Mutating a minibinder against the transcriptional regulator ImmR

The target was the HTH-type transcriptional regulator ImmR from Eubacteriales.

Target sequence, possibly a single domain: MGIKDVAGTLGIGYRIKKLRTSQGLSQKEFAEKIHIPVSTLSNYENGNRIPGFGTLDKIATALHVKPSDLLGLNPDRSIIPDQVQKKSVKVISDKQKSRLDEAYNKLNQTGQKEAVKRVEELTQIDKYKLSNDPDKE

Starting minibinder: SEEEAEEAEPPDEPAGGERITRRLLRRALMLLRRAAMRGLNVRRVRRMMVRAVDNHDRMGMMRVVAILRAML

The two are predicted to dock like this:
């Protein structure tokens, strides 16, 4: 993994973007959350500039990782957006899935069919689709 | 203001005068990348960099840069 950290500068922006979009946040929303200009965030994500350390720390905290994870310095963690995304999202997803399963199992067959129908309807809404890109509006 | 700066760095550098600057971080990352691309053993210095970054240690990062420059 160490050699793949070679794209550290480009990988920083990529990891920020992947983690931000995985949380459903547009650049504008995330920039406001961490109190930086949107154009500044855009430059970080595009790889035009490395964040200053204070801002890197804010970004990492808001994305629930360490600065070293964003920098690609930990081969075992979060350098690959999949693994970072899966770990944080998987924990939350498992909890929500358990709550959903509990409710589903309390329904009779008719209720279960209705629950499935409603969940399928949610998948048609762009805001709720997996891997939606909030930057597109 | 961003137009004149071209770098769009409003307030993120001044928060902690003894902290790792953007320039220092960029230098350290580029040196680490170069050393790794040349097949040098970067495990120890990378671990030093992780510690410096995660603990906001400018002097630790300066030490990392010095080591990497000596390796190259």
């Amino acid at each position: 993994m160490g050699i793949k950290d070679v794209a550290g500068t480009l990988g920083i922006g990529y990891r920020i973007k992947k983690l931000r979009t995985s949380q459903g946040l547009s650049q504008k929303e995330f920039a406001e959350k961490i109190h930086i200009p949107v154009s500044t965030l855009s430059n970080y994500e595009n790889g035009n500039r490395i964040p200053g350390f204070g801002t890197l720390d804010k970004i990492a905290t808001a994305l629930h990782v360490k600065p070293s994870d964003l920098l690609g310095l930990n081969p075992d963690r979060s350098i690959i957006p999949d693994q970072v995304q899966k770990k944080s999202v998987k924990v939350i997803s498992d909890k929500q899935k358990s709550r959903l399963d509990e409710a589903y199992n309390k329904l009779n067959q008719t209720g279960q069919k209705e629950a499935v129908k409603r969940v399928e309807e949610l998948t048609q809404i762009d805001k709720y689709k997996l891997s939606n890109d909030p930057d597109k509006e | 203001s961003e137009e004149e700066a071209e770098e769009a760095e409003p307030p993120d550098e001044p928060a902690g005068g003894e902290r790792i600057t953007r320039r220092l971080l960029r230098r350290a990352l580029m040196l680490l990348r170069r050393a790794a691309m040349r097949g040098l053993n970067v495990r120890r210095v990378r671990r030093m960099m992780v510690r410096a970054v995660d603990n906001h240690d400018r002097m630790g990062m300066m030490r990392v840069v010095a080591i990497l420059r000596a390796m190259l």

All structures and outcomes here came from computed predictions of the interface, and no affinity was measured.

In round 1, the binder mutations T21S and R33W probably improved binding, according to the prediction. Binder position 21 had no stable contact either way. R33 had only grazed target V6 and A7, whereas W33 lay against target M1 and T9, and the binder shifted so that its R26 met target I3. The broad indole ring may have offered better packing, though neither mutation was tested alone. Both were carried forward in the new parent.

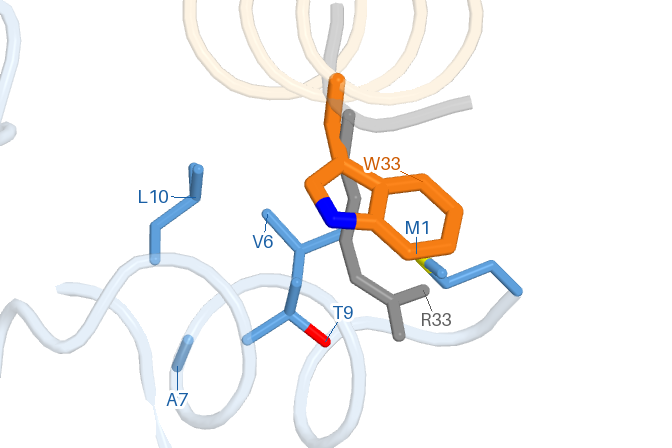
R33W near target M1, V6, A7 and T9, with the old side chain gray, the new one orange and target residues blue. Throughout, dashed lines are the polar contacts of just the one model drawn; the text follows the consensus of the predictions, so the two can differ.

In round 2, A36E with H56Q was predicted to reduce affinity compared with the parent. Binder position 36 stayed off the interface. In the loop after helix 3, H56 had touched target F53 and D57, but the glutamine kept only target F53.

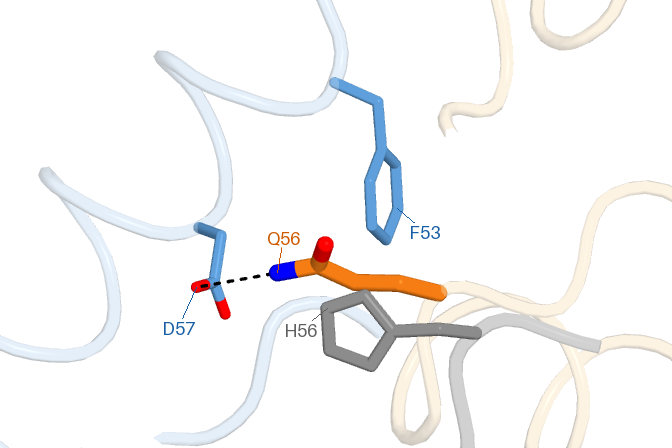
H56Q beside target F53 and D57.

Between the parent and round 3's R38K and H56Q variant, the better predicted binder was the parent. Binder position 38 made no stable contact, Q56 again missed target D57, and binder R26 lost target I3. The repeat suggested that reaching target D57 mattered.

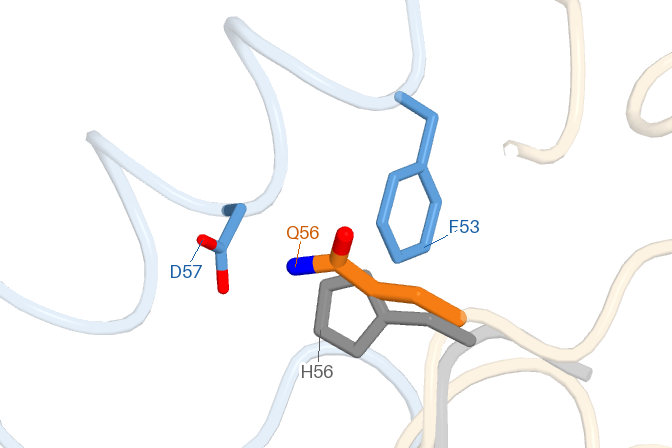
H56Q with target F53 and D57.

Introducing A5N and R22E in round 4 lowered the predicted affinity. Binder position 5 lay outside the interface. On helix 2, E22 kept the arginine's contact with target G52 and added a salt bridge to target R49, while binder R26 gained target I50. These apparently favorable contacts did not explain the loss.

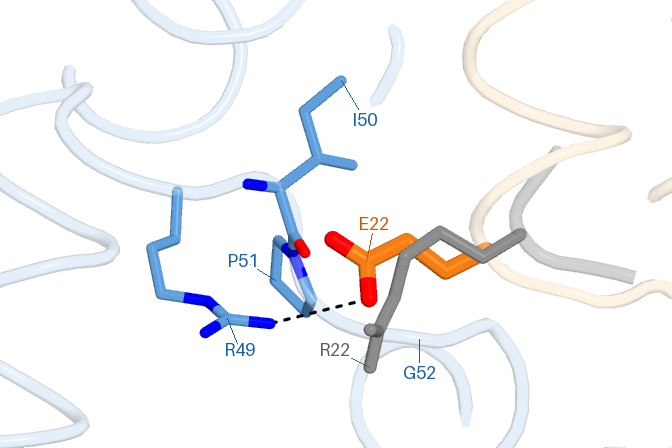
R22E near target R49, I50, P51 and G52.

With A5Y and D54Y in round 5, predicted binding weakened greatly, and the variant could not be placed reliably. In the parent, A5 had no lasting contact, but D54 on helix 3 rested against target K66 and hydrogen-bonded to the backbone and side chain of target S68. A bulky tyrosine probably could not reproduce the short carboxylate's bonds.

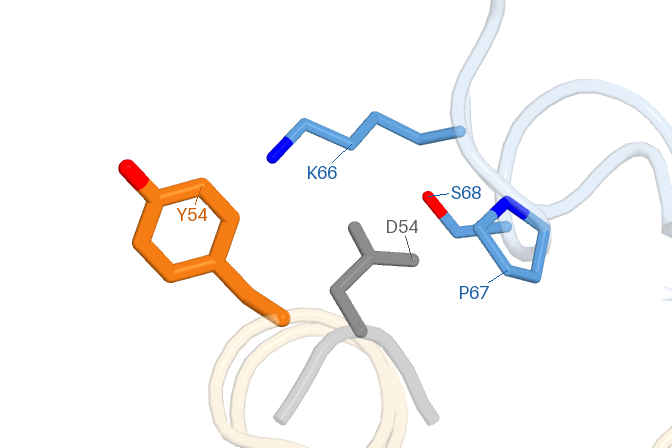
D54Y near target K66, P67 and S68, with the variant overlaid on the parent's pose.

On round 6's prediction, L29I and L32A would make binding much weaker. On helix 2, I29 still met target L10 and L71, but A32 gave up the leucine's faint contact with target L73. The binder moved, and its H56 lost target D57. Altered branching and reduced bulk may have changed how the helix sat.

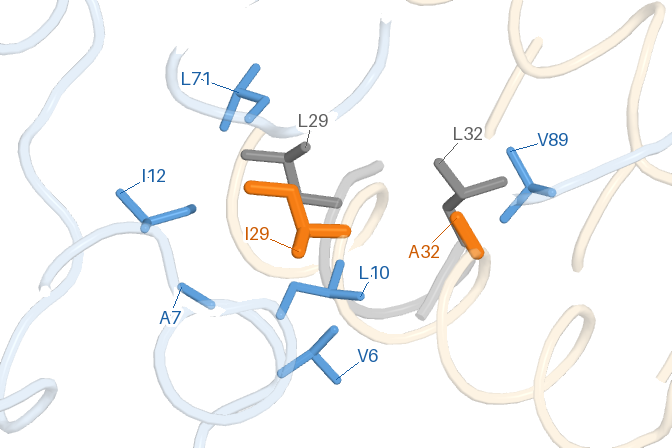
L29I and L32A near target L10, I12 and L71, with the parent overlaid on the new pose.

In round 7, E9A and M49F probably impaired binding, as modelled. Binder loop position 9 did not engage the target. On helix 3, F49 added target L71 to the methionine's contact with target L73, and in a shifted pose binder L29, M30 and L32 gained contacts too. The larger ring may have displaced the binder from a better fit, but the contacts alone did not account for the result.

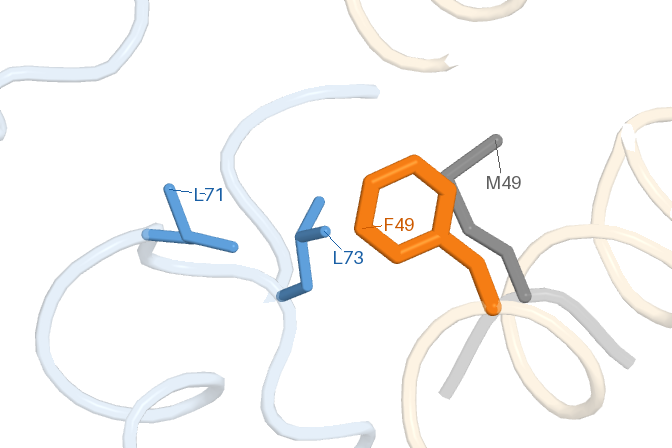
M49F beside target L71 and L73.

Relative to the parent, round 8's L29H and L32M were predicted to reduce affinity. H29 kept target L71 but lost target L10, and M32 no longer brushed target L73. The pose changed, and binder R22 gained a hydrogen bond to the backbone of target I50. That apparently did not make up for placing a polar ring against the target's leucines.

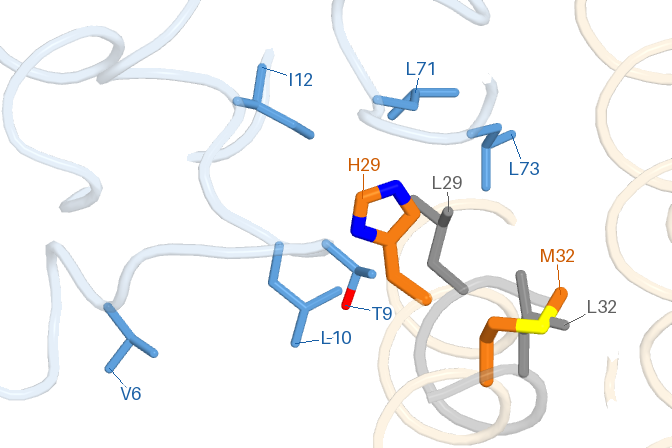
L29H and L32M near target L10, L71 and L73.

Of the parent and round 9's R22G and D54G variant, the parent was by far the better predicted binder. No dependable pose emerged. The glycines removed the side chains that had met target G52 and bonded to target S68, and may also have loosened both helices.

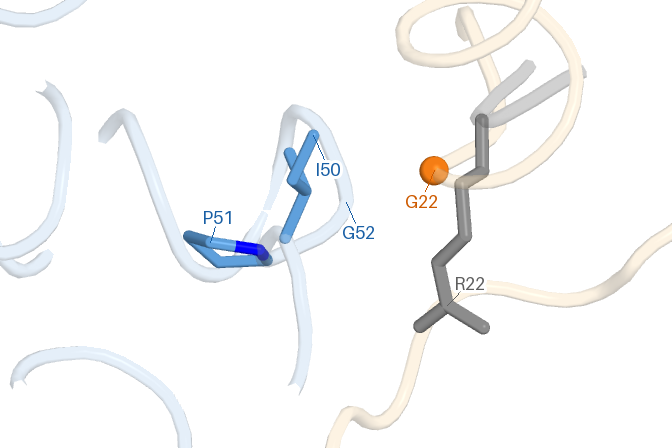
R22G near target I50, P51 and G52.

Introducing V53I and D54E in round 10 sharply lowered the computed affinity. Binder V53 had nestled among target F53, P67 and L71, while I53 reached only the first. E54 formed a salt bridge with target K66 but lost the hydrogen bonds to target S68. Binder I20 also lost target F53, and binder H56 lost target D57. Keeping the charge at position 54 seemed insufficient without aspartate's shorter reach.

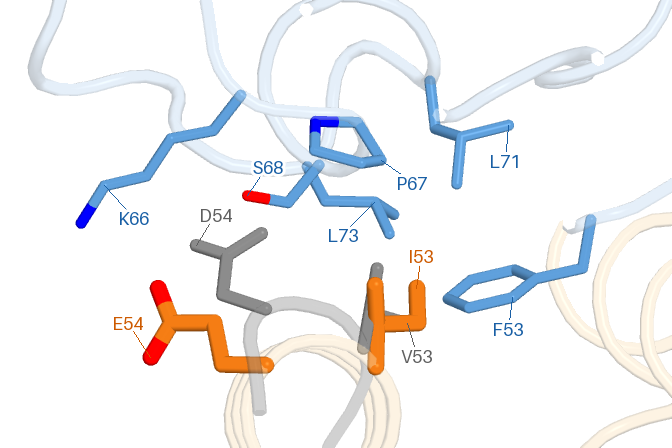
V53I and D54E among target F53, K66, P67, S68 and L71.

With D12S and V53I in round 11, modelled binding weakened. Binder position 12 stayed clear of the target. This time I53 kept the valine's partners and added target S68, but the binder shifted, perhaps to accommodate the extra carbon. The milder loss suggested that D54E had contributed to the previous round's larger one.

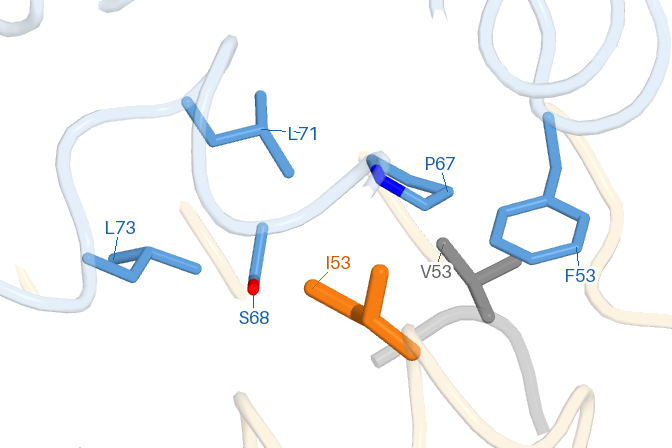
V53I among target F53, P67, S68 and L71.

By round 12's prediction, E9S and V50R would make binding weaker. Binder position 9 again made no stable contact. V50 had sat against target S68 and L73, and arginine kept both, reached target N74 and hydrogen-bonded to the backbone of target L73. However, the binder moved and its H56 parted from target D57, which may have outweighed those gains.

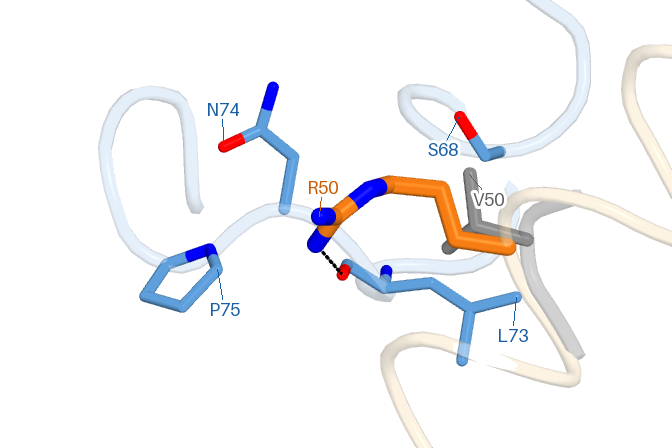
V50R near target S68, L73 and N74, with the parent overlaid on the new pose.

In round 13, V50T and H56F probably impaired binding severely, since the prediction found no reliable pose. Threonine put a hydroxyl where valine had met target L73, and phenylalanine offered no polar group to target D57. Either could have been responsible.

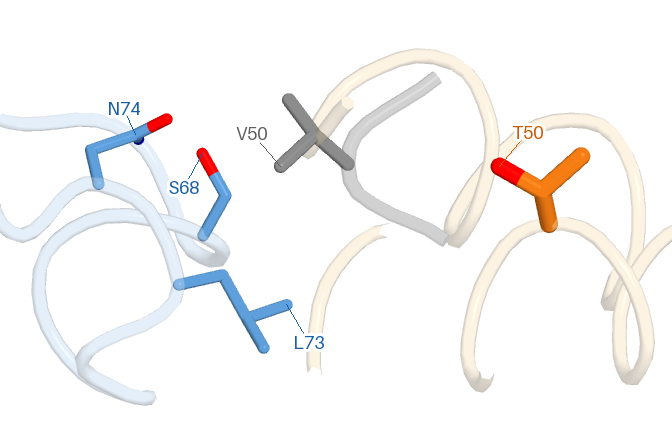
V50T near target S68, L73 and N74, with the variant overlaid on the parent's pose.

Round 14's M30Y and V50L were expected to reduce affinity compared with the parent. Binder position 30 traded target V6 for target M1, while L50 kept the valine's partners and added target N74. The pose shifted, so the larger side chains may have fitted less comfortably.

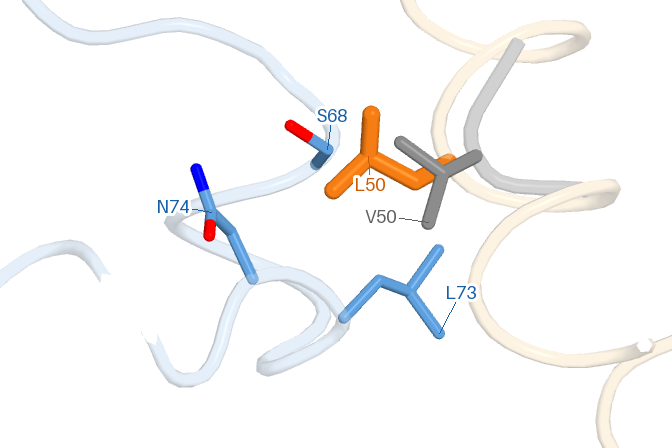
V50L beside target S68, L73 and N74.

Between round 15's V50R and V53L variant and the parent, the prediction strongly favored the parent. The variant had no trustworthy pose. Enlarging both valines on one face of helix 3 plausibly crowded the target surface around P67, S68 and L71.

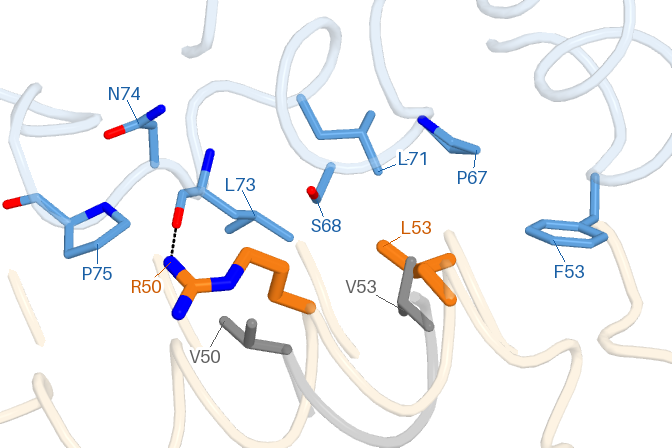
V50R and V53L near target F53, P67, S68, L71 and L73.

Introducing E9L and M49S in round 16 greatly lowered the predicted affinity. L9 stayed off the target, and S49 still touched target L73. The binder repositioned, gaining contacts that included a hydrogen bond from its R46 to the backbone of target G72. A small, polar serine probably covered the target leucine less well than methionine had.

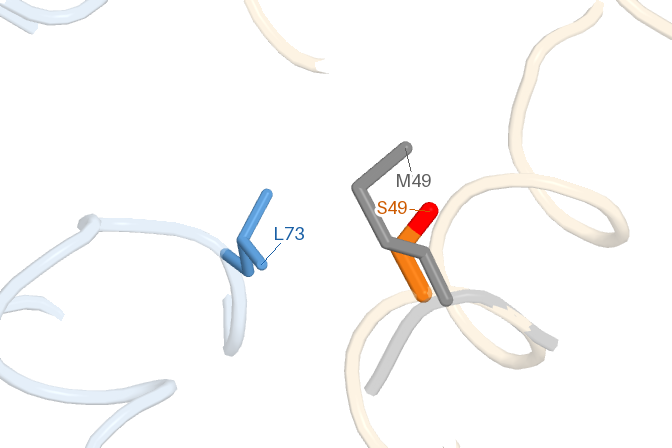
M49S beside target L73.

With R22Y and D54G in round 17, computed binding weakened drastically, leaving no credible pose. Tyrosine replaced the arginine next to target G52, and glycine again removed the carboxylate that had held target S68. The resemblance to round 9 pointed toward D54G, without isolating it.

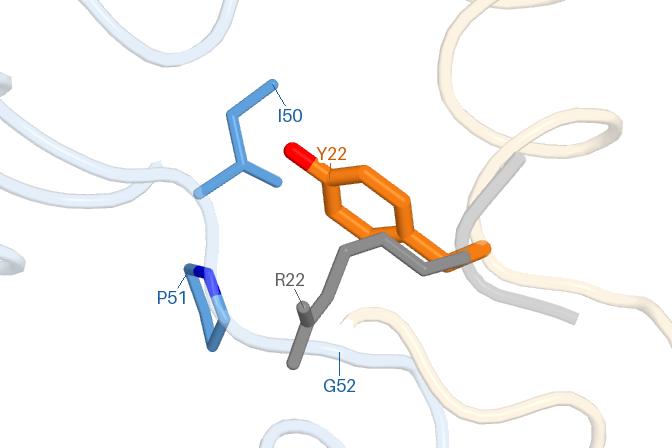
R22Y near target I50, P51 and G52.

On round 18's prediction, I20A and H56Q would make binding much stronger. A20 gave up the isoleucine's contact with target F53, while Q56 touched target F53 and D57 and hydrogen-bonded to the latter. The binder shifted, and its E18 formed hydrogen bonds to target T55 and the backbone of target G52, as binder R22 left target G52 and binder R26 left target I3. H56Q had accompanied losses in rounds 2 and 3, so its effect seemed to depend on context. Trimming position 20 may have let the binder settle where the glutamine's amide could reach the target carboxylate, though I20A was never tested alone. Both mutations were kept.

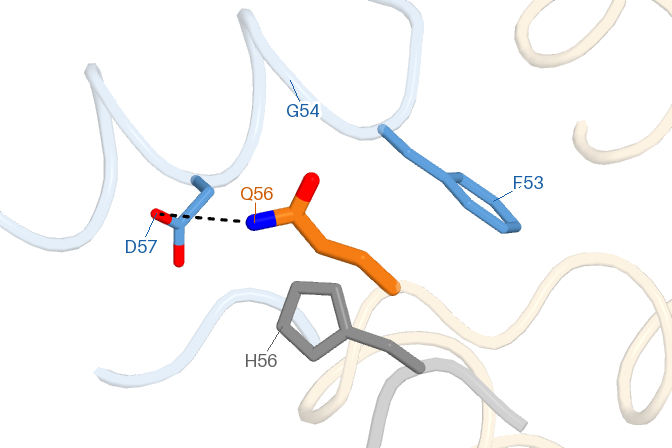
H56Q near target F53, G54 and D57.

The best design carried I20A, T21S, R33W and H56Q, and was predicted to bind far better than the starting minibinder.

Final sequence: SEEEAEEAEPPDEPAGGERASRRLLRRALMLLWRAAMRGLNVRRVRRMMVRAVDNQDRMGMMRVVAILRAML

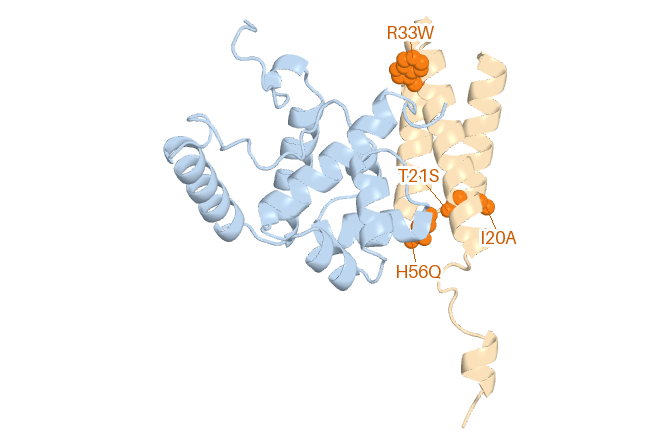
The final complex, with the target pale blue, the binder pale orange and side chains that differ from the start as orange spheres.

Overall, the predictions favored a closely fitted helix 3. Its key features were aspartate at binder position 54 to hydrogen-bond with target S68, compact valines at 50 and 53 against the patch formed by target F53, P67, L71 and L73, and methionine at 49 over target L73. In the following loop, they favored a polar residue at 56 that reached target D57, with glutamine succeeding only alongside alanine at 20.

On helix 2, the favored design used E18 and S21 to hydrogen-bond with the backbone of target G52 and F53, L25 to cover target I50, F53 and L71, and R26 to pair with target D5. It retained leucines at binder positions 29 and 32. Binder W33 arrived with an improvement but made no stable contact in the final complex.

Although mutations always came in pairs, the predictions argued against replacing binder D54, enlarging V50 or V53, or making L29 or M49 polar. An added contact or salt bridge was not enough by itself, and often came with weaker predicted binding.